Improving a minibinder against an MmcQ/YjbR family protein

The target was an MmcQ/YjbR family DNA-binding protein from Xanthomonadales.

Target sequence: MIRTHALSLDAVTEEPHHTYSSFRVRGKIFVTIPPEETHLHVFVGEEDREQALALYAAFVEKLFWGSKVLGLRVDLAKATPAVIKALVDKAYDTRVRKDAGPKRMRTPR

Starting binder: NEVARLFERLMTNGDAQRTYAESAAREGSSSPRIRRLARRVLALLDSDDEDAFDEFFKTLADLIEAMMALKKKKKKKKQ

Modelled complex:
């Protein structure tokens, strides 16, 4: 489910990272799966992190890099497939949209 | 898997990351690789460079593996 969905996204590769599975786009990790497959790591932007922590407090917690929060750790026993898919999509979009720019809402006549 | 379990504990507790790297530098001081890995983890904990995230993830995992291998060798010598 997670692997299939992540690989369905454009330009995604799966690489081993020690004992973790890692999913990359443009060389950047956006998802990792620990080998016990009980949790998921998603590396979403700050706004998406805050929203997920507020909405899904029961099964989402912070991943740290020193004093910085770099992503979310998701309990796969409690999270629904729809929430998991949404978080994977947001992590992917975070990596992809940095190059594409933030303004996609303008519509020419 | 003990490596993954410790990695998960450290990733959910930022203060533990520094403590672990400092302890590893002391306990593994006879290993140039462990000293290098531990020093690099400590430097990365203070970094603002977003592009260093991949290196941090890899370096911390490498340090944990090296420390667990060291502890296995110490247990073998105790026989």
């Amino acid at each position: 489910m997670i692997r299939t969905h992540a690989l369905s996204l454009d330009a995604v590769t799966e690489e081993p990272h020690h004992t973790y599975s890692s999913f990359r786009v443009r060389g950047k990790i956006f998802v990792t799966i620990p080998p016990e497959e009980t949790h998921l790591h998603v590396f979403v932007g700050e706004e998406d992190r805050e929203q997920a922590l507020a909405l899904y407090a029961a099964f989402v917690e912070k991943l740290f890099w020193g004093s910085k929060v770099l992503g979310l750790r998701v309990d796969l026993a409690k999270a629904t497939p729809a929430v998991i898919k949404a978080l994977v999509d947001k992590a992917y979009d975070t990596r992809v949209r940095k190059d594409a720019g933030p303004k996609r809402m303008r519509t020419p006549r | 898997n003990e490596v993954a379990r410790l990695f998960e504990r450290l990733m959910t507790n930022g203060d533990a990351q520094r403590t672990y790297a400092e302890s590893a530098a002391r306990e593994g001081s006879s290993s140039p690789r462990i000293r290098r890995l531990a020093r690099r983890v400590l430097a990365l904990l203070d970094s603002d460079d977003e592009d260093a995230f991949d290196e941090f993830f890899k370096t911390l995992a490498d340090l944990i593996e090296a420390m667990m291998a060291l502890k296995k060798k110490k247990k073998k010598k105790k026989q």

All structures here were modeled, so every effect on binding is a prediction rather than a measurement.

Candidate 1. Predicted effect on affinity of F57→Y, in the binder's fourth helix: beneficial. The phenylalanine had rested against target H17 and Y20. Tyrosine stayed against Y20, reached target T32 and F43, and hydrogen-bonded to target T32 and H41. Its hydroxyl probably let a ring that suited this aromatic patch also engage the polar side chains there. Y57 was carried forward.

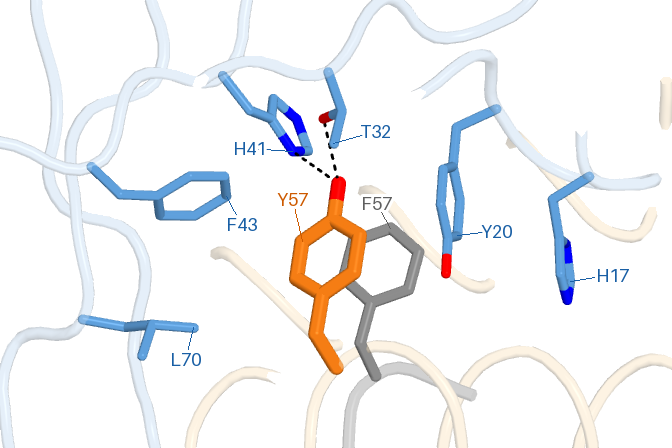
F57→Y near target Y20, T32, H41 and F43, with the old side chain gray, the new one orange and target residues blue. Here and below, any dashes link polar atoms that lie close in one sampled model; only those that persist from model to model count as bonds in the text.

Candidate 2. With T12→D, Q17→W and Y57→M, the modeled grip on the target loosened sharply. No reliable binding pose emerged, so the new contacts were unknown. Methionine could not supply the hydrogen bonds of binder Y57, tryptophan displaced a glutamine bonded to the backbone of target F64 and G66, and aspartate put a negative charge where threonine had met target E61. Any of these could have hurt.

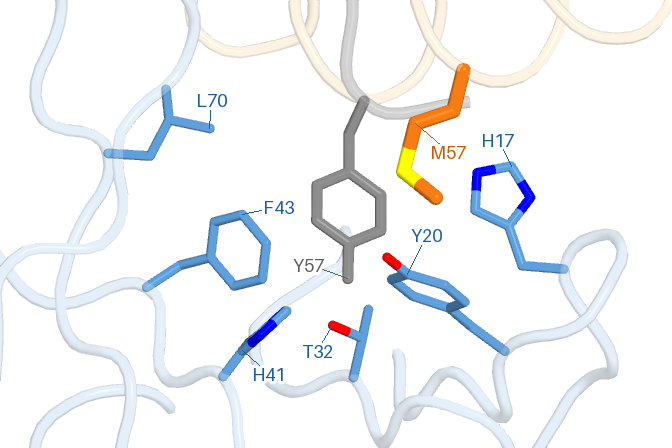
Y57→M among target Y20, T32, H41 and F43.

Candidate 3. R5→K, Q17→I and D51→E presumably made the binder far inferior to the best design so far in predicted binding. Binder K5 only grazed target E36, with which arginine had formed a salt bridge. I17, lacking a polar side chain, gave up the hydrogen bonds to the target backbone at F64 and G66. Binder E51 kept a salt bridge to target K28 and added one to K98, which apparently could not offset the losses.

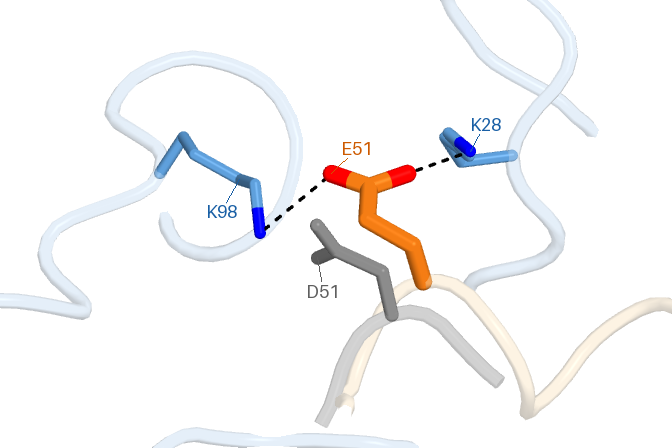
D51→E beside target K28 and K98.

Candidate 4. My read on F53→A: probably a gain in predicted affinity. This fourth-helix phenylalanine had touched target F43, W65 and L70. Alanine kept W65 and L70, and binder M11 now reached L70 too, although salt bridges from binder E50 and D51 disappeared. The contacts did not clearly explain the gain; perhaps the large ring had crowded the interface. A53 was carried forward.

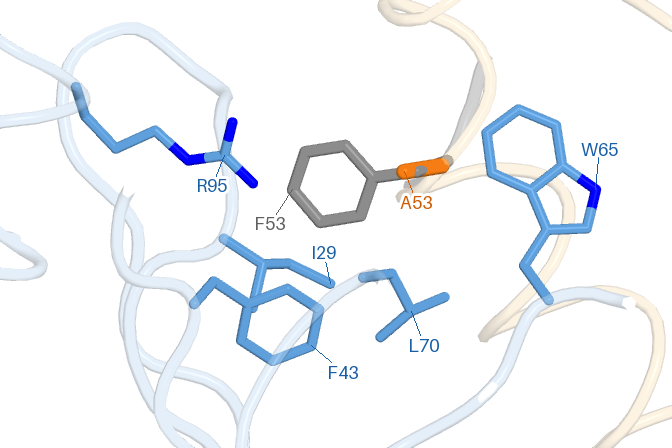
F53→A near target F43, W65 and L70.

Candidate 5. When M11→L, Q17→A and Y57→M were made together, predicted binding went far down. The complex could not be modeled with confidence. Binder M11 had lain against target L63 and L70 while its backbone bonded to that of F64, and branched leucine may have fitted differently. As in candidate 2, the hydrogen-bonding side chains of binder Q17 and Y57 were removed together, leaving their separate contributions unresolved.

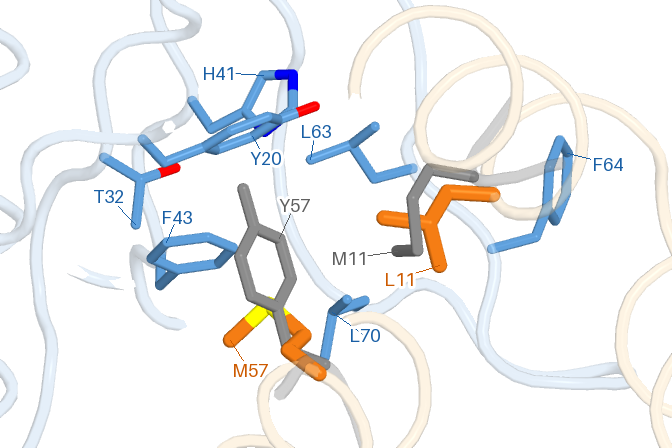
Y57→M and M11→L with target T32, H41, L63, F64 and L70.

Candidate 6. Computed effect on affinity of L45→A, D51→F and F56→A: detrimental. Binder L45 and F56 had both leaned on target W65. A56 still touched it, but A45 only brushed it, and F51 found no lasting partner. Other binder residues moved against W65 while A52 lost touch. Smaller side chains probably covered this broad tryptophan ring less well.

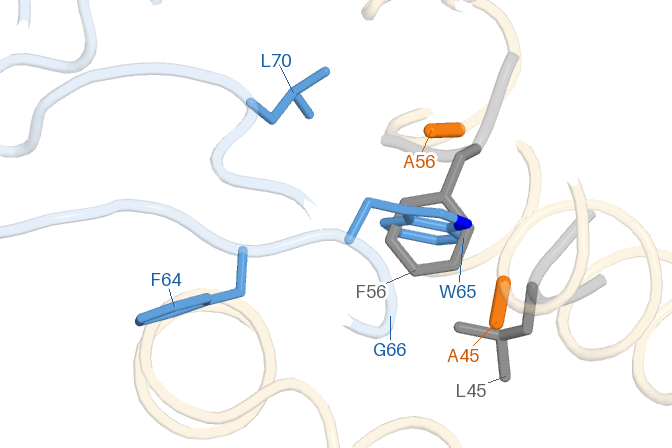
L45→A and F56→A around target W65, G66 and L70.

Candidate 7. The predicted grip of the variant carrying F7→W, E8→Y and E65→L loosened. In the first helix, binder E8 had formed a hydrogen bond to target H41 and a salt bridge to R73. Tyrosine still touched R73 but had no charge to offer it, and bonded to target E61 instead. Binder W7 left target T19 and Y20 for H41, and L65 lost the glutamate's hydrogen bond to target H18. The lost polar pairings were a plausible cause.

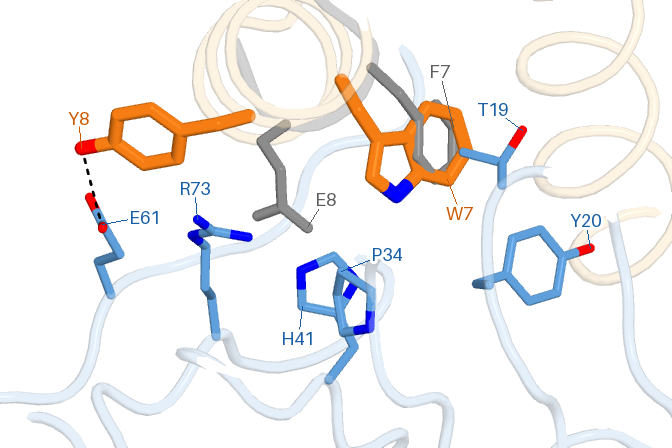
E8→Y and F7→W near target Y20, H41, E61 and R73.

Candidate 8. In modeled binding, T12→R presumably left the binder on par with the best design so far. Threonine had touched target E61. Arginine formed a salt bridge with it but also came close to the positive target R73, so attraction and repulsion may have canceled. T12 stayed.

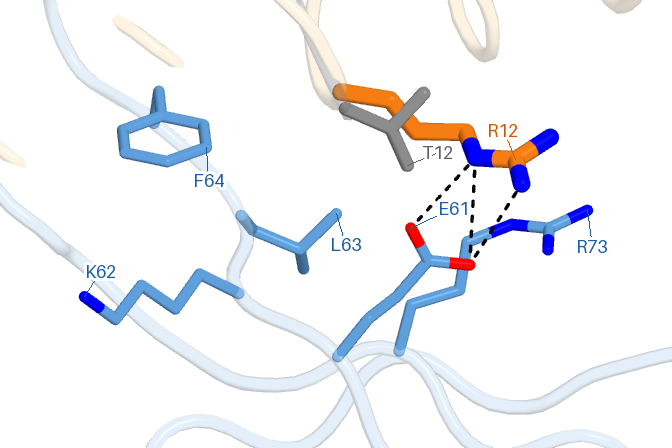
T12→R near target E61 and R73.

Candidate 9. My read on D54→E: probably no real difference in computed affinity. Both acids hydrogen-bonded to the backbone of target I29. The longer glutamate also lay against I29 but lost the salt bridge to target R95, seemingly an even trade. The replacement was not adopted at this point.

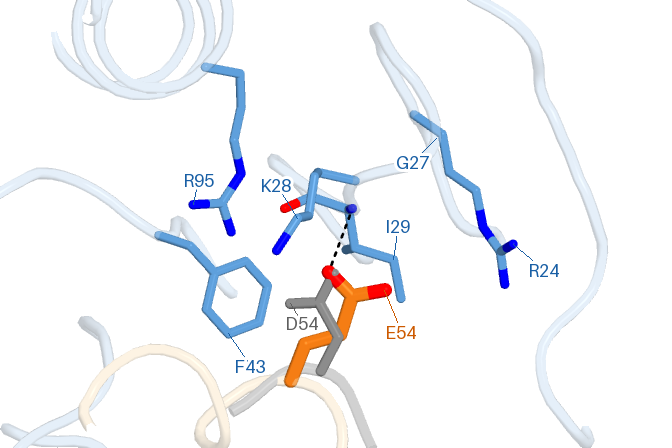
D54→E with target R24, I29 and R95.

Candidate 10. With F7→Y, predicted binding dropped steeply. The new ring kept target Y20 but lost T19, and its hydroxyl found no hydrogen-bond partner on the target. Along the same helix, binder E8 lost its bond to target H41, while M11 and T12 lost contact with target L70 and E61. The addition that had helped at binder position 57 may here have nudged the first helix out of place.

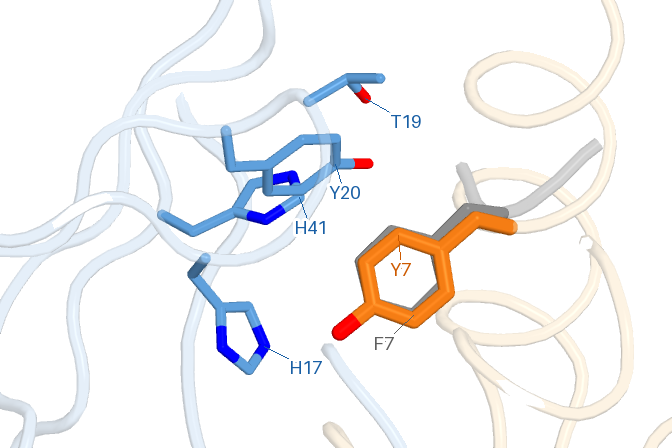
F7→Y beside target T19, Y20 and H41.

Candidate 11. Expected effect on affinity of D54→E, E65→F and K77→L: beneficial. Binder E54 again engaged target I29, this time with a salt bridge to R24 instead of R95. F65 gave up a hydrogen bond to target H18 but stayed against it, a contact that can suit an aromatic ring. Position 77 had no stable target contact before or after. Since D54→E alone had been neutral, the gain probably involved the other replacements or their combination. All three were carried forward.

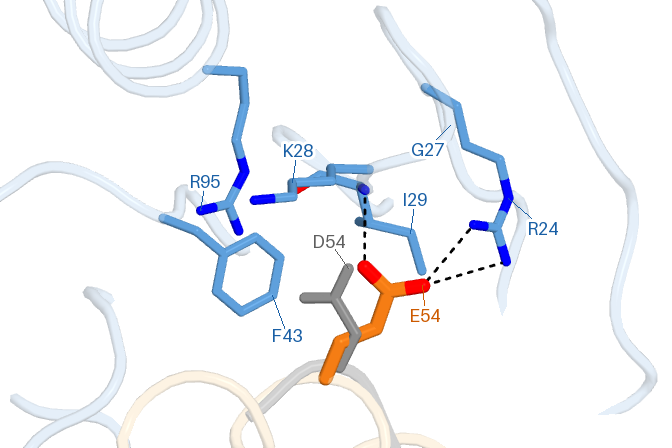
D54→E near target R24, I29 and R95.

Candidate 12. With R33→E, A43→E and A61→L, the modeled grip tightened. Binder A61 had touched target T19, whereas the larger leucine spread across target H17, H18 and Y20, plausibly burying more of that ring-rich loop. Binder T12 and K58 also gained contacts with target R73 and I29, respectively. Positions 33 and 43, in the third helix, stayed clear of the target, but their added negative charge could have mattered indirectly, so leucine could not take sole credit. All three were carried forward.

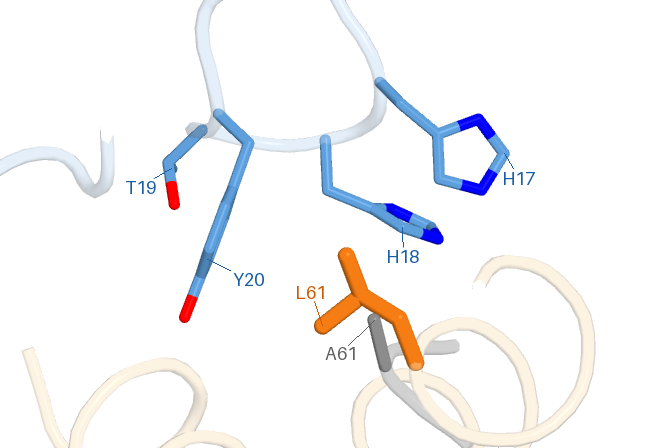
A61→L beside target H17, H18, T19 and Y20.

Candidate 13. E8→D, T12→R and K76→G presumably made the binder inferior to the best design so far in predicted affinity. Binder D8 kept the salt bridge to target R73 and touched H39, but lost the hydrogen bonds to Y20 and H41. R12 again paired with target E61 while sitting near the like charge of R73, and position 76 remained away from the target. The shorter acid was the likeliest cause, since T12→R had been neutral in an earlier design.

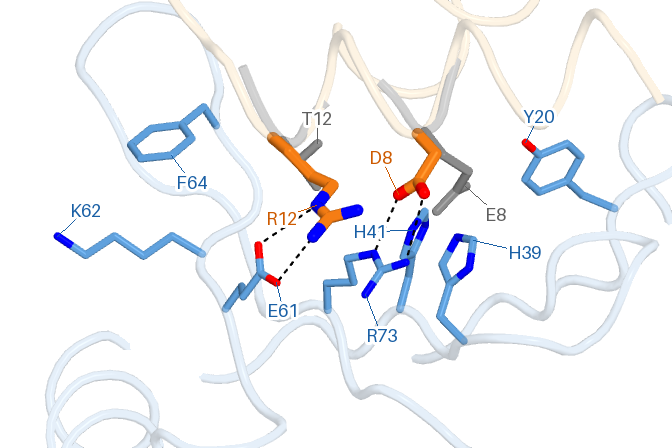
E8→D and T12→R with target Y20, H41, E61 and R73.

Candidate 14. My read on F7→I, D51→F and D62→F: probably a loss in modeled affinity. Binder I7 moved from target Y20 to P35, and A4 and R5 lost their contacts, suggesting a shifted first helix. F62 touched target H17 but could not reproduce the aspartate's hydrogen bonds to H17 and H18. F51 gained a contact with target K103, evidently too little to compensate.

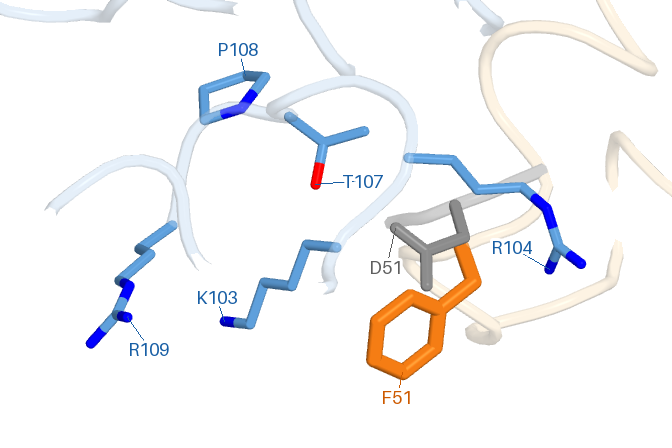
D51→F near target K103, R104 and P108.

Candidate 15. When E8→D was made alone, predicted binding went down. Aspartate retained the salt bridge to target R73 but lost the hydrogen bonds to Y20 and H41 and the contact with P34. With charge unchanged, this suggested that the binder needed glutamate's extra methylene to span these partners, and it supported the reading of candidate 13.

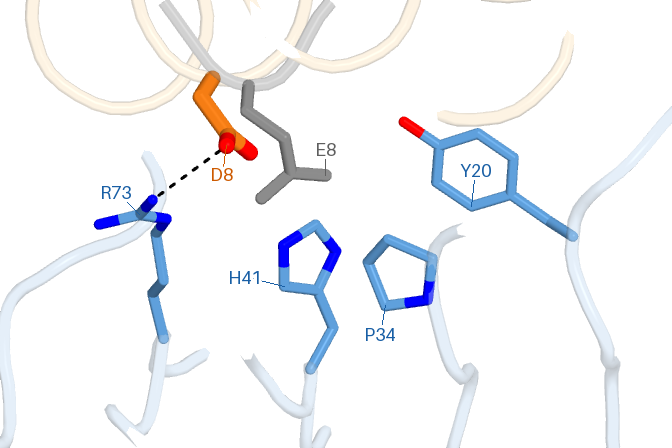
E8→D among target Y20, P34, H41 and R73.

Candidate 16. Predicted effect on affinity of A4→W: strongly detrimental. Alanine had sat against target Y20 and P35, and tryptophan met Y20 and P34. Binder R5 lost its salt bridge to target E36, F7 lost contact with target Y20, and E8 lost its hydrogen bond to that tyrosine. The bulky ring probably pushed the start of the helix away.

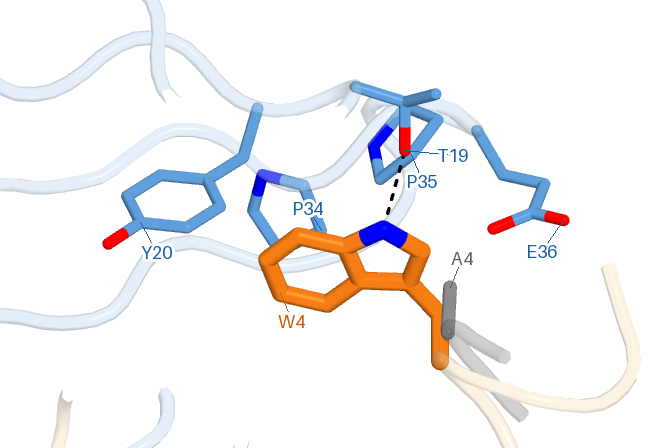
A4→W near target Y20, P34, P35 and E36.

Candidate 17. The computed grip of the variant carrying E8→W, E50→F and F56→W loosened greatly. No trustworthy pose was found. Tryptophan removed the charge that binder E8 had offered target R73, while the other replacements added bulk near target W65, which F56 had contacted and E50 had skimmed. Lost pairing and crowding were both possible explanations.

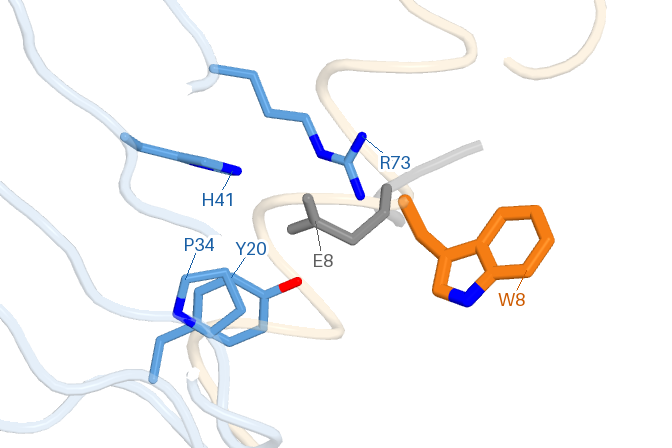
E8→W with target Y20, P34, H41 and R73, the variant laid onto the earlier design's pose.

Candidate 18. E8→L, T12→I and D62→H presumably left the binder far inferior to the best design so far in predicted binding. Binder L8 touched target R73 without the former salt bridge or hydrogen bonds, and I12 made only glancing contact with target E61 and R73. H62 lay against target H18 but lost the aspartate's bonds to H17 and H18. Losing polar interactions on both the first and fourth helices probably outweighed the contacts gained elsewhere.

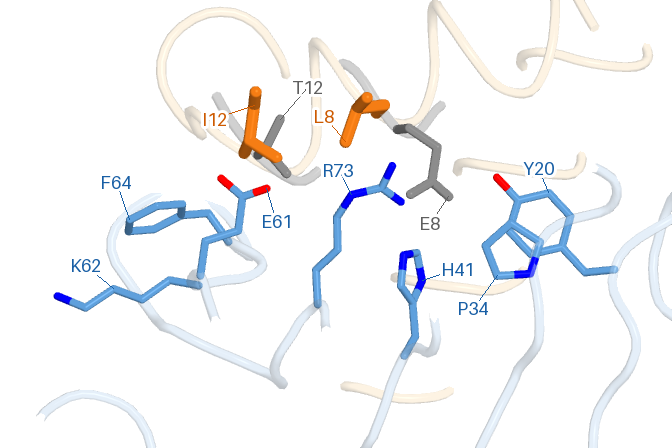
E8→L and T12→I near target Y20, H41, E61 and R73.

The best design overall was candidate 12, which carried R33→E, A43→E, F53→A, D54→E, F57→Y, A61→L, E65→F and K77→L. It had a confidently modeled interface and was predicted to bind far better than the starting binder.

Final binder: NEVARLFERLMTNGDAQRTYAESAAREGSSSPEIRRLARRVLELLDSDDEDAAEEFYKTLLDLIFAMMALKKKKKKLKQ

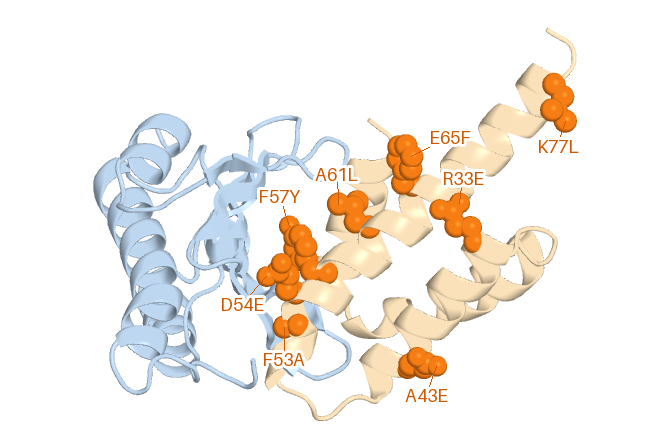
The final complex, with the target pale blue, the binder pale orange and side chains that differ from the start as orange spheres.

For this target, the predictions favored binder side chains that combined close fit with well-placed polar groups. The clearest cases were tyrosine at 57, bonding to target T32 and H41, and glutamate at 8, reaching target Y20, H41 and R73. Small alanines were preferred at binder 4, against target Y20 and P35, and at 53, against target W65 and L70. Phenylalanine suited binder 7, beside target Y20.

Evidence from combined replacements was less direct. It favored keeping binder L45 and F56 around target W65, M11 against target L63 and L70, Q17 bonded to the target backbone at F64 and G66, and R5 paired with target E36. Along the target loop bearing H17 and H18, it favored leucine at binder 61, aspartate at 62 and phenylalanine at 65. Either acid served at binder 54. The predictions argued against bulk at binder 4 or 53, a hydroxyl at 7, a shorter or uncharged side chain at 8, and trading hydrogen-bonding side chains at 17, 57 or 62 for nonpolar ones.